# Shaping a helical minibinder around a plant dynein light chain

This site on a dynein light chain from Streptophyta posed a mixed chemical problem. A methionine-rich loop and a short helix offered greasy side chains interleaved with polar backbone, while neighboring strands and loops added aromatic rings and charges. A 68-residue, three-helix binder had to accommodate both kinds of surface.

Target sequence: MATSSSEMQSPVMAMPTMDREAFLKMAKYPLVKHSDMVEEVRLEAVEMVITAIEKHGTNYELGARNIKDIMDKKFGGPWHCVIGEYFAFHITHEVKTFLYMFASGCHAIILWKG

Starting binder: QSYDEIVEKMSRNAKRILGLEDDSRDFHLLEPFIERYVAAVRNGEASASNEPATPEQLREYLDILKSQ

Structure prediction before any mutation:
Amino acid sequence: MATSSSEMQSPVMAMPTMDREAFLKMAKYPLVKHSDMVEEVRLEAVEMVITAIEKHGTNYELGARNIKDIMDKKFGGPWHCVIGEYFAFHITHEVKTFLYMFASGCHAIILWKG
Amino acid sequence: QSYDEIVEKMSRNAKRILGLEDDSRDFHLLEPFIERYVAAVRNGEASASNEPATPEQLREYLDILKSQ
């Protein structure tokens, strides 16, 4: 028989206590904020973004160039990539090509085709 | 409870404890961490502690985020 998935009973939403090591691990957890990519493409793009951020660190321009170059080669271009710590954006993109995510610390990334 | 509702409630609690405004840089650093936590718990990647963070711990979290 199908199982219920309604276990949302938490009335108080407080951040939990964590030691420093646990907090740092959580801070590196990649988060897809929004994407209209199909699942297979999204998972590949997320992996590419994580790899680029790990490789290039605070060299945001090189990281963004690396991500764009890989996406152009793999899926056909032109792709565009922005990496920053705090920004607002409003863009028009081809359908099923948008990814907005956070990686490693406060790196915010948008990736799209158009 | 939807993901967005949980994130909103947790964010409101943290803002009140830390005295942060919605458009503050400190909150913009903290809010994505809150979303990460909620996502990780929902995906089974993390188990949440039952014990809420103290105001001092929340400030420590924020200091760590600023140093990254």
């Amino acid at each position: 028989m199908a199982t219920s998935s309604s276990e949302m009973q938490s009335p108080v939403m407080a951040m939990p206590t964590m030691d420093r090591e646990a907090f740092l691990k959580m801070a590196k957890y990649p988060l897809v904020k929004h994407s209209d990519m199909v699942e297979e493409v999204r998972l590949e793009a997320v992996e590419m973004v994580i790899t680029a951020i790990e490789k290039h660190g605070t060299n945001y321009e090189l990281g963004a160039r690396n991500i764009k170059d890989i996406m152009d080669k793999k899926f056909g271009g032109p792709w565009h990539c922005v990496i920053g710590e705090y920004f607002a954006f409003h863009i028009t993109h081809e359908v099923k090509t948008f990814l907005y995510m956070f990686a490693s610390g406060c790196h915010a990334i948008i990736l799209w085709k158009g | 409870q939807s993901y967005d509702e949980i994130v909103e409630k947790m964010s409101r609690n943290a803002k009140r404890i830390l005295g942060l405004e919605d458009d503050s840089r400190d909150f913009h650093l903290l809010e994505p961490f809150i979303e990460r936590y909620v996502a990780a718990v929902r995906n089974g990647e993390a188990s949440a502690s039952n014990e809420p963070a103290t105001p001092e711990q929340l400030r420590e979290y924020l200091d760590i985020l600023k140093s990254q």

All structures and binding outcomes here were computed predictions, not assay measurements. Each variant was built on the reference, the best design up to that point. Changed residues are always the binder's, and the residues they contact are the target's.

## K9A/M10P/P32I/A39L

In helix 1, K9 touched target M13, and M10 covered M13, A14 and M15. In helix 2, P32 met target F102, while A39 only grazed Y29 and L31. With these changes, the predicted interaction was greatly reinforced, and the variant became the reference.

A9 kept target M13, P10 shifted to V12, M13 and A14, I32 added C106, and L39 settled against Y29 and L31. The larger aliphatic groups on helix 2 plausibly covered more hydrophobic surface, though no change was isolated.

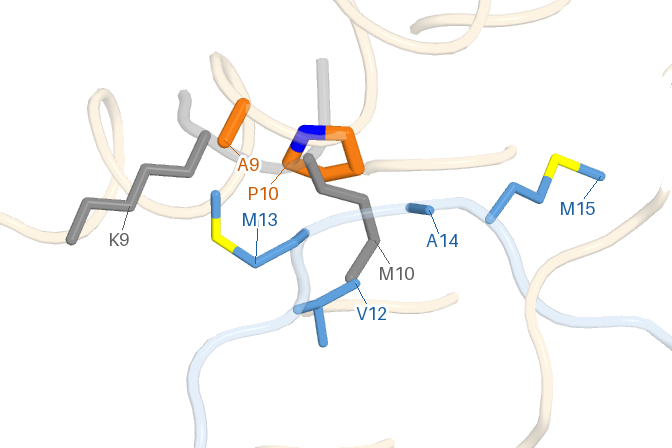
M10P and K9A by target V12 through M15, with old side chains gray, new ones orange and target residues blue. Each close-up shows one of several predicted models, with close polar atoms joined by dashes; the text follows the consensus of the predictions, so the two can differ.

## P10Q/F33M/L39P/R42K

P10 lay on target V12 through A14, F33 on M15, M18, F23, M26 and A27, and L39 on Y29 and L31; R42 had no lasting partner. The variant came out far behind the reference in the prediction.

Q10 gained hydrogen bonds to target backbone, but M33 retained only M15 and F23, and P39 and K42 held nothing steadily. Losing the ring probably thinned the packing, and proline may have strained helix 2.

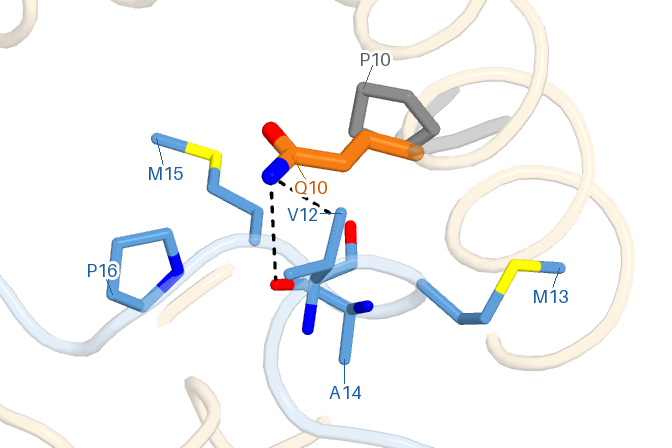
P10Q beside target V12 through P16.

## A9L/V41E/L58Q

A9 touched target M13, L58 in helix 3 touched M15, and V41 had no steady partner. The computed effect was a severe impairment.

No reliable binding arrangement emerged. Glutamine may have been a poor neighbor for the target's nonpolar M15.

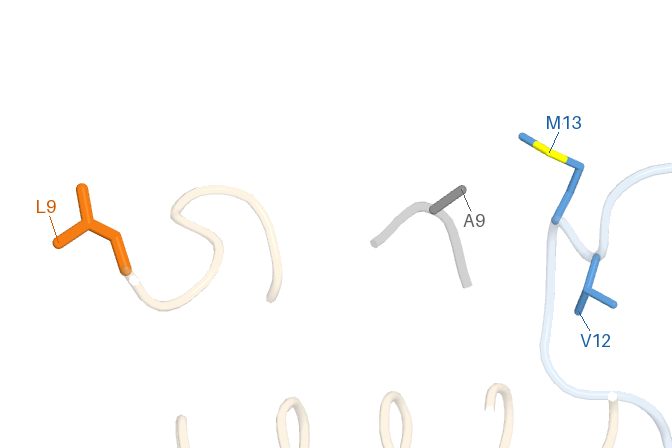
A9L near target V12 and M13, overlaid on the reference pose.

## R42L/N43Y/E45A

Helix 2's N43 and the loop's E45 both hydrogen-bonded to target Y29, while R42 was unengaged. The predicted verdict was much poorer binding.

Y43 moved to target L31 and the V32 backbone, A45 scarcely reached Y29, and L42 stayed free. Giving up the polar partners of that tyrosine was a likely cost.

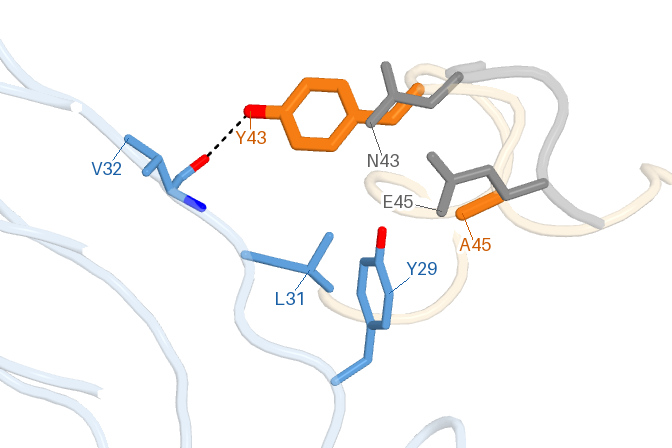
N43Y and E45A with target Y29, L31 and V32.

## D23N/R25K/I32N

R25 in helix 2 formed a salt bridge with target E85, I32 covered F102 and C106, and loop residue D23 had no stable contact. Versus the reference, this variant was probably the weaker binder.

K25 lay against target Y86 without the salt bridge, and N32 kept only F102. Both the lost charge pair and an amide on nonpolar surface could have contributed.

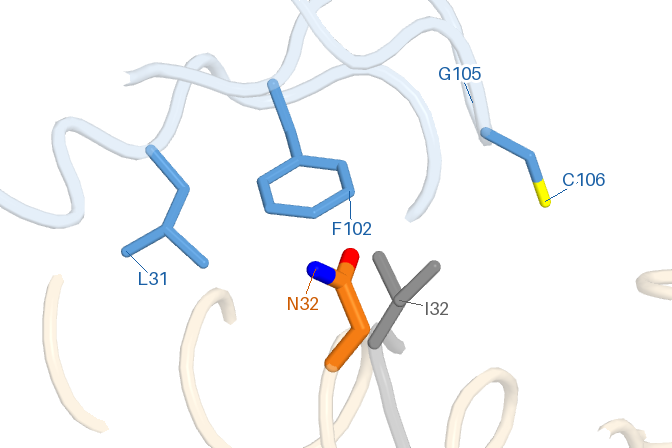
I32N among target L31, F102, G105 and C106.

## R36Y/A48G/E60H

R36 in helix 2 rested on target A27 and Y29 and hydrogen-bonded to the backbone of Y29, A103 and G105. A48 and E60 lacked steady partners. These changes badly undermined the modelled interaction.

The binder shifted, and H60 found target M18's backbone. Y36 lay on M26, A27 and L31 without arginine's hydrogen bonds, presumably because a lone hydroxyl could not replace guanidinium's spread of donors.

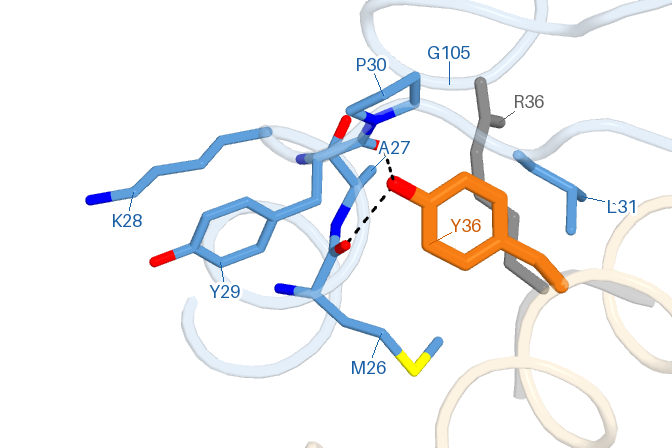
R36Y with target M26 through L31 and G105.

## N43D/A53Y/E60N

N43 hydrogen-bonded to target Y29, loop residue A53 paired backbone to backbone with M15, and E60 was free. The prediction put this variant well below the reference.

D43 kept its bond, but Y53 traded backbone pairing for side-chain packing, and helix 1 lost contacts with target M13 and A14. The bulky ring may have pushed the two loops apart.

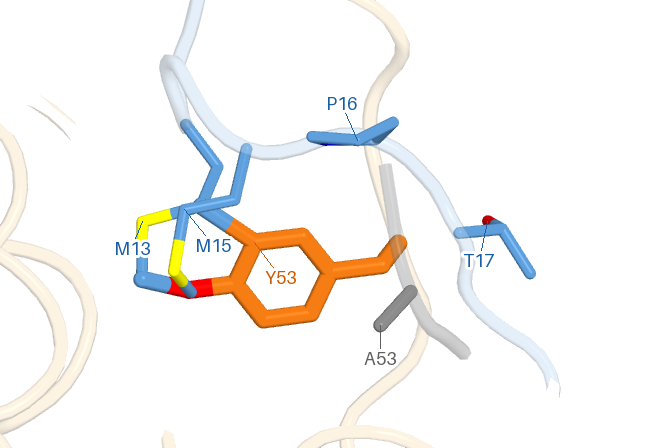
A53Y beside target M13, M15, P16 and T17.

## Y37N/E60Y/L65H

Y37 in helix 2 spanned target V12, P16, M18 and M26. In helix 3, L65 touched F23 and E60 had no partner. A large impairment was the probable result.

The complex could not be placed with confidence. Asparagine and histidine likely gave poorer cover to this greasy patch.

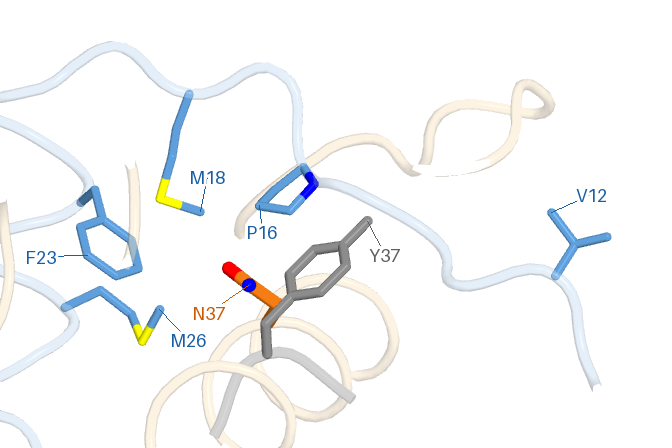
Y37N facing target V12, P16, M18, F23 and M26.

## A40V/E45D/E51D/Q57R

A40 in helix 2 sat against target M26 and Y29, and E45 bonded to Y29. E51's backbone and helix 3's Q57 hydrogen-bonded to T17. The computed verdict was a steep decline in binding.

No dependable pose resulted. Valine might have crowded a close fit, and the shorter aspartate might have fallen short of target Y29.

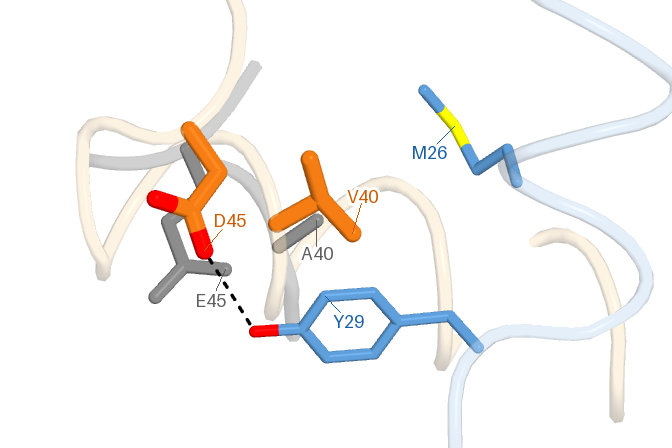
A40V and E45D by target M26 and Y29.

## L29Q/E45L/I64N/Q68A

L29 in helix 2 touched target C106, E45 bonded to Y29, I64 in helix 3 met F23, and terminal Q68 was free. This variant was predicted to be a far weaker binder than the reference.

Its placement was uncertain. Plausibly, polarity was mismatched both ways, with amides replacing hydrophobic contacts and leucine replacing a hydrogen-bond acceptor.

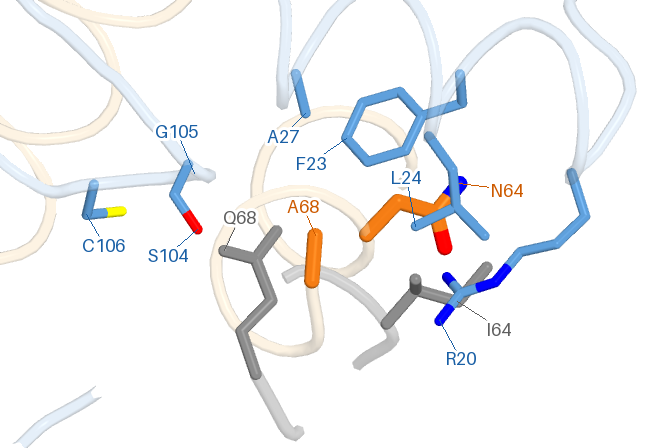
I64N and Q68A near target R20, F23, L24 and S104 through C106.

## I6N/A46K/P52N

All were marginal contacts: helix 1's I6 with target V12, and loop residues A46 with M26 and P52 with A14 through T17. The changes reinforced the predicted interaction, making this variant the reference.

N6 now met target M8, K46 lay on M26 and N52 on A14, although binder Y37 and V38 released V12. Firmer contacts at the rim may have helped, with lysine's methylene chain suiting methionine.

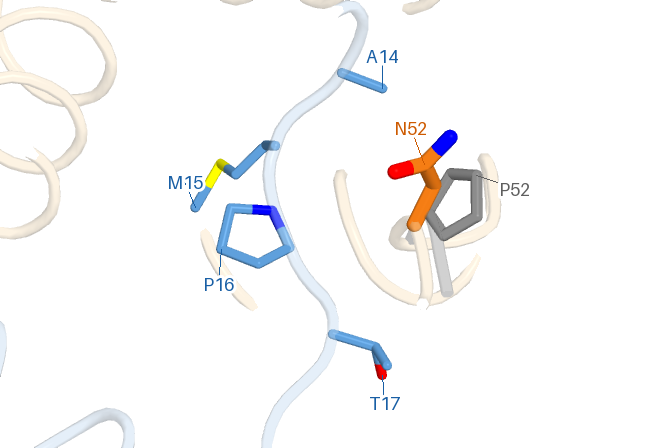
P52N beside target A14 through T17.

## Q1M/R25Y/A40Q

R25 engaged target E85 and Y86, A40 fitted against M26 and Y29, and Q1 was free. The variant fell far behind the reference in predicted binding.

No convincing pose was found. Tyrosine could not supply the salt bridge, and glutamine, like valine earlier, may have been too large at position 40.

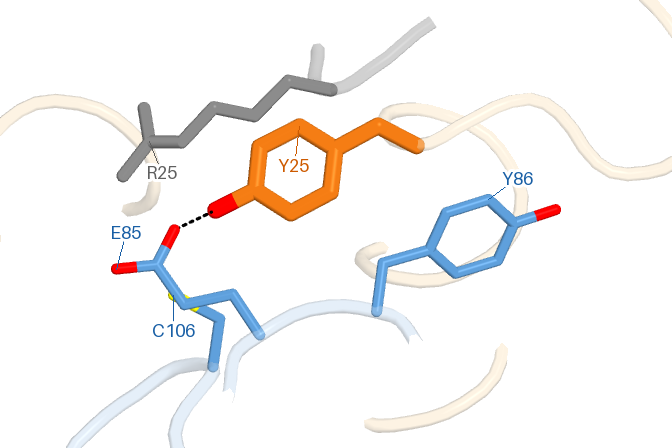
R25Y near target E85, Y86 and C106.

## A9Y/P10V/R36Y/A53Q

A9 brushed target V12 and M13, P10 touched V12 and A14, R36 bonded to the backbone of A27, Y29, A103 and G105, and A53 paired with M15. The modelled effect was a major impairment.

The arrangement was unresolved. R36Y had again accompanied a large loss, consistent with a need for arginine's donors, though it was never tried alone.

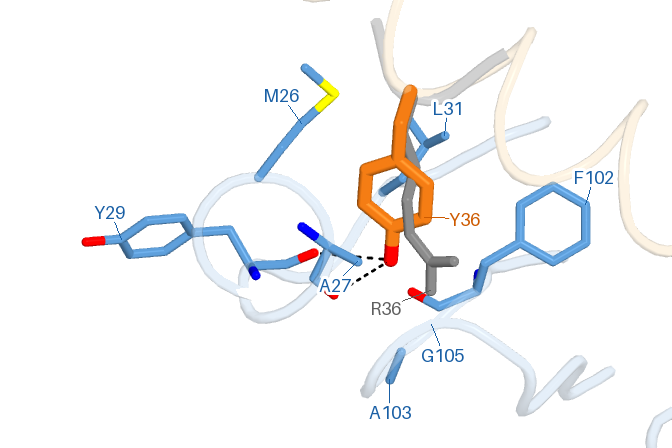
R36Y among target M26, A27, Y29, L31, A103 and G105.

## H28R/F33W/E60D

In helix 2, H28 leaned on target Y86 and F33 occupied the patch around F23; E60 just reached R20. The predicted verdict was improvement, and this variant became the reference.

R28 kept target Y86 and gained a salt bridge and backbone hydrogen bond with E85. W33 added P16 and a bond to F23's backbone, while D60 had no steady contact. Indole likely suited this spot by combining a broad nonpolar face with an NH donor.

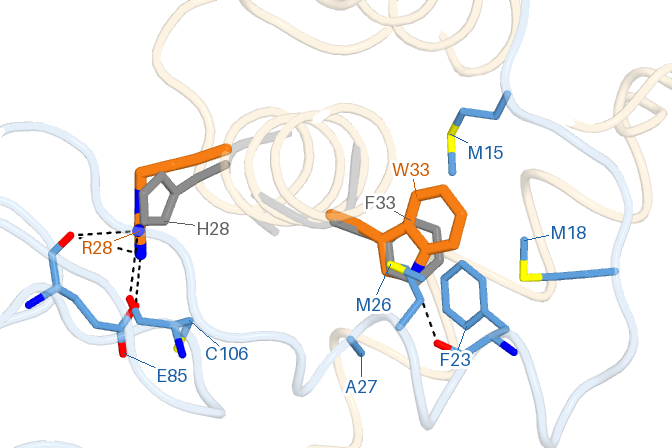
F33W and H28R with target M15, M18, F23, M26, A27 and E85.

## F27M/W33F/K46I

W33 filled that patch, K46 touched target M26, and F27 had no stable target contact. Versus the reference, the variant was expected to bind much more weakly.

F33 lacked target P16 and the backbone bond, I46 let go of M26, and M27 remained unengaged. This supported tryptophan's value without isolating it.

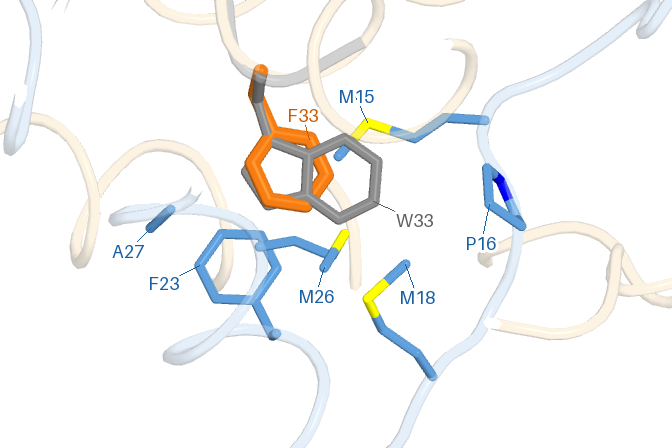
W33F among target M15, P16, M18, F23, M26 and A27.

## L29M/I32F/N43F

L29 touched target C106, I32 touched F102, and N43 bonded to Y29. With these changes, the computed interaction was strongly undermined.

M29 kept its partner, F32 left target F102 for E85, C106 and A108, and F43 merely brushed V32. Binder L39 and A40 also lost Y29, suggesting that the rings unseated helix 2.

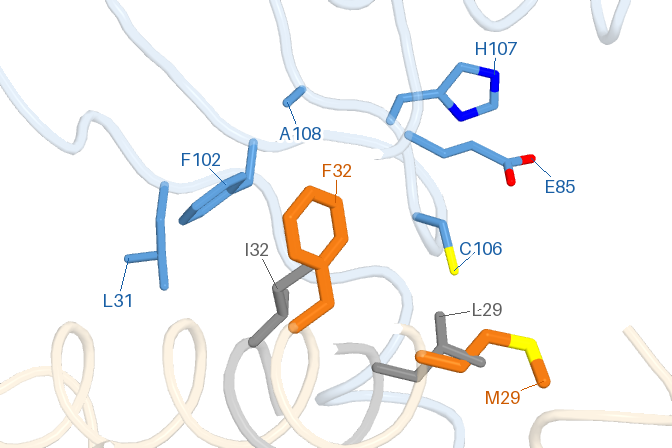
I32F and L29M near target L31, E85, F102, C106 and A108.

## R28D/R42H/E51H/L58W

R28 held target E85 and Y86, R42 skimmed S4 through S6, E51 paired with T17, and L58 met M15. The variant trailed the reference widely in the prediction.

D28 lost the salt bridge, H42 disengaged, and H51 lost target T17, while W58 kept M15. A carboxylate near target E85 was probably repelled.

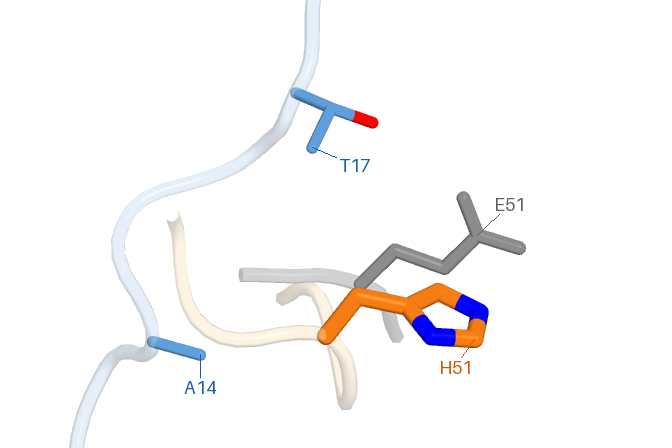
E51H beside target A14 and T17.

## A53H/L58I/I64F/L65Y

A53 paired with target M15 and L58 rested on it; I64 covered R20, F23 and L24, and L65 touched F23. The probable effect was a heavy impairment.

No trustworthy pose emerged. Added rings may have overfilled the contacts of the loop and helix 3.

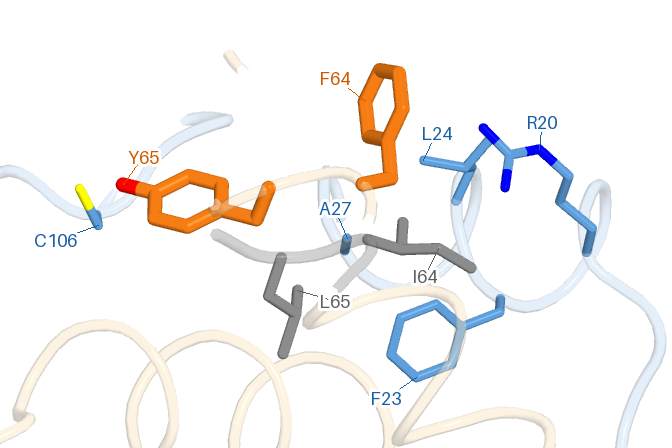
I64F and L65Y near target R20, F23, L24 and A27, overlaid on the reference pose.

## N13V/E51W/Q68V

N13 in helix 1 touched target A14, E51 paired with T17, and Q68 grazed L24. The modelled verdict was far worse binding.

The binder shifted, all the new side chains made only glancing contacts, and N43 lost target Y29. Tryptophan may have disturbed the loop pairing, though the contacts did not establish a cause.

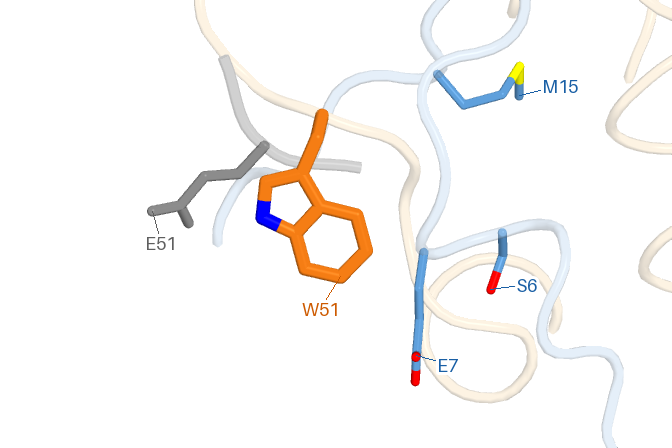
E51W near target S6, E7 and M15, with the reference binder overlaid on the new pose.

## What the target wants from a binder

The best design was the H28R/F33W/E60D variant, which also carried K9A/M10P/P32I/A39L and I6N/A46K/P52N. It had a confidently modelled interface and was predicted to bind far better than the start.

Final binder: QSYDENVEAPSRNAKRILGLEDDSRDFRLLEIWIERYVLAVRNGEKSASNENATPEQLRDYLDILKSQ

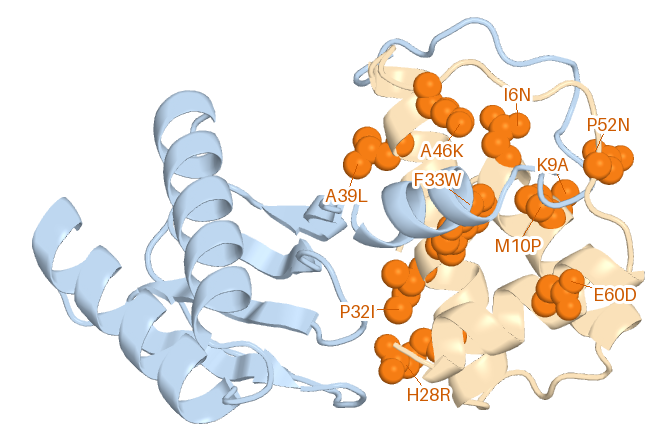
The final complex, with the target pale blue, the binder pale orange and side chains changed from the start as orange spheres.

Because changes came in groups, individual preferences remained inferences. The predictions favored an interface centered on helix 2, with aromatic W33 and Y37 over the target's methionine-rich patch, aliphatic L29, I32 and L39 alongside, and a small A40. In helix 3, L58 suited target M15, and I64 and L65 suited target F23.

The favored polar groups had specific partners: binder R36 for the target's backbone carbonyls, R25 and R28 for target E85, and N43 and E45 for target Y29. Binder E51 and A53 paired with the backbone of target T17 and M15.

The predictions argued against polar replacements at the binder's core hydrophobic contacts, proline at 39, negative charge at 28, extra bulk at 40 or 53, and aromatic rings at 32, 36, 43 or 51.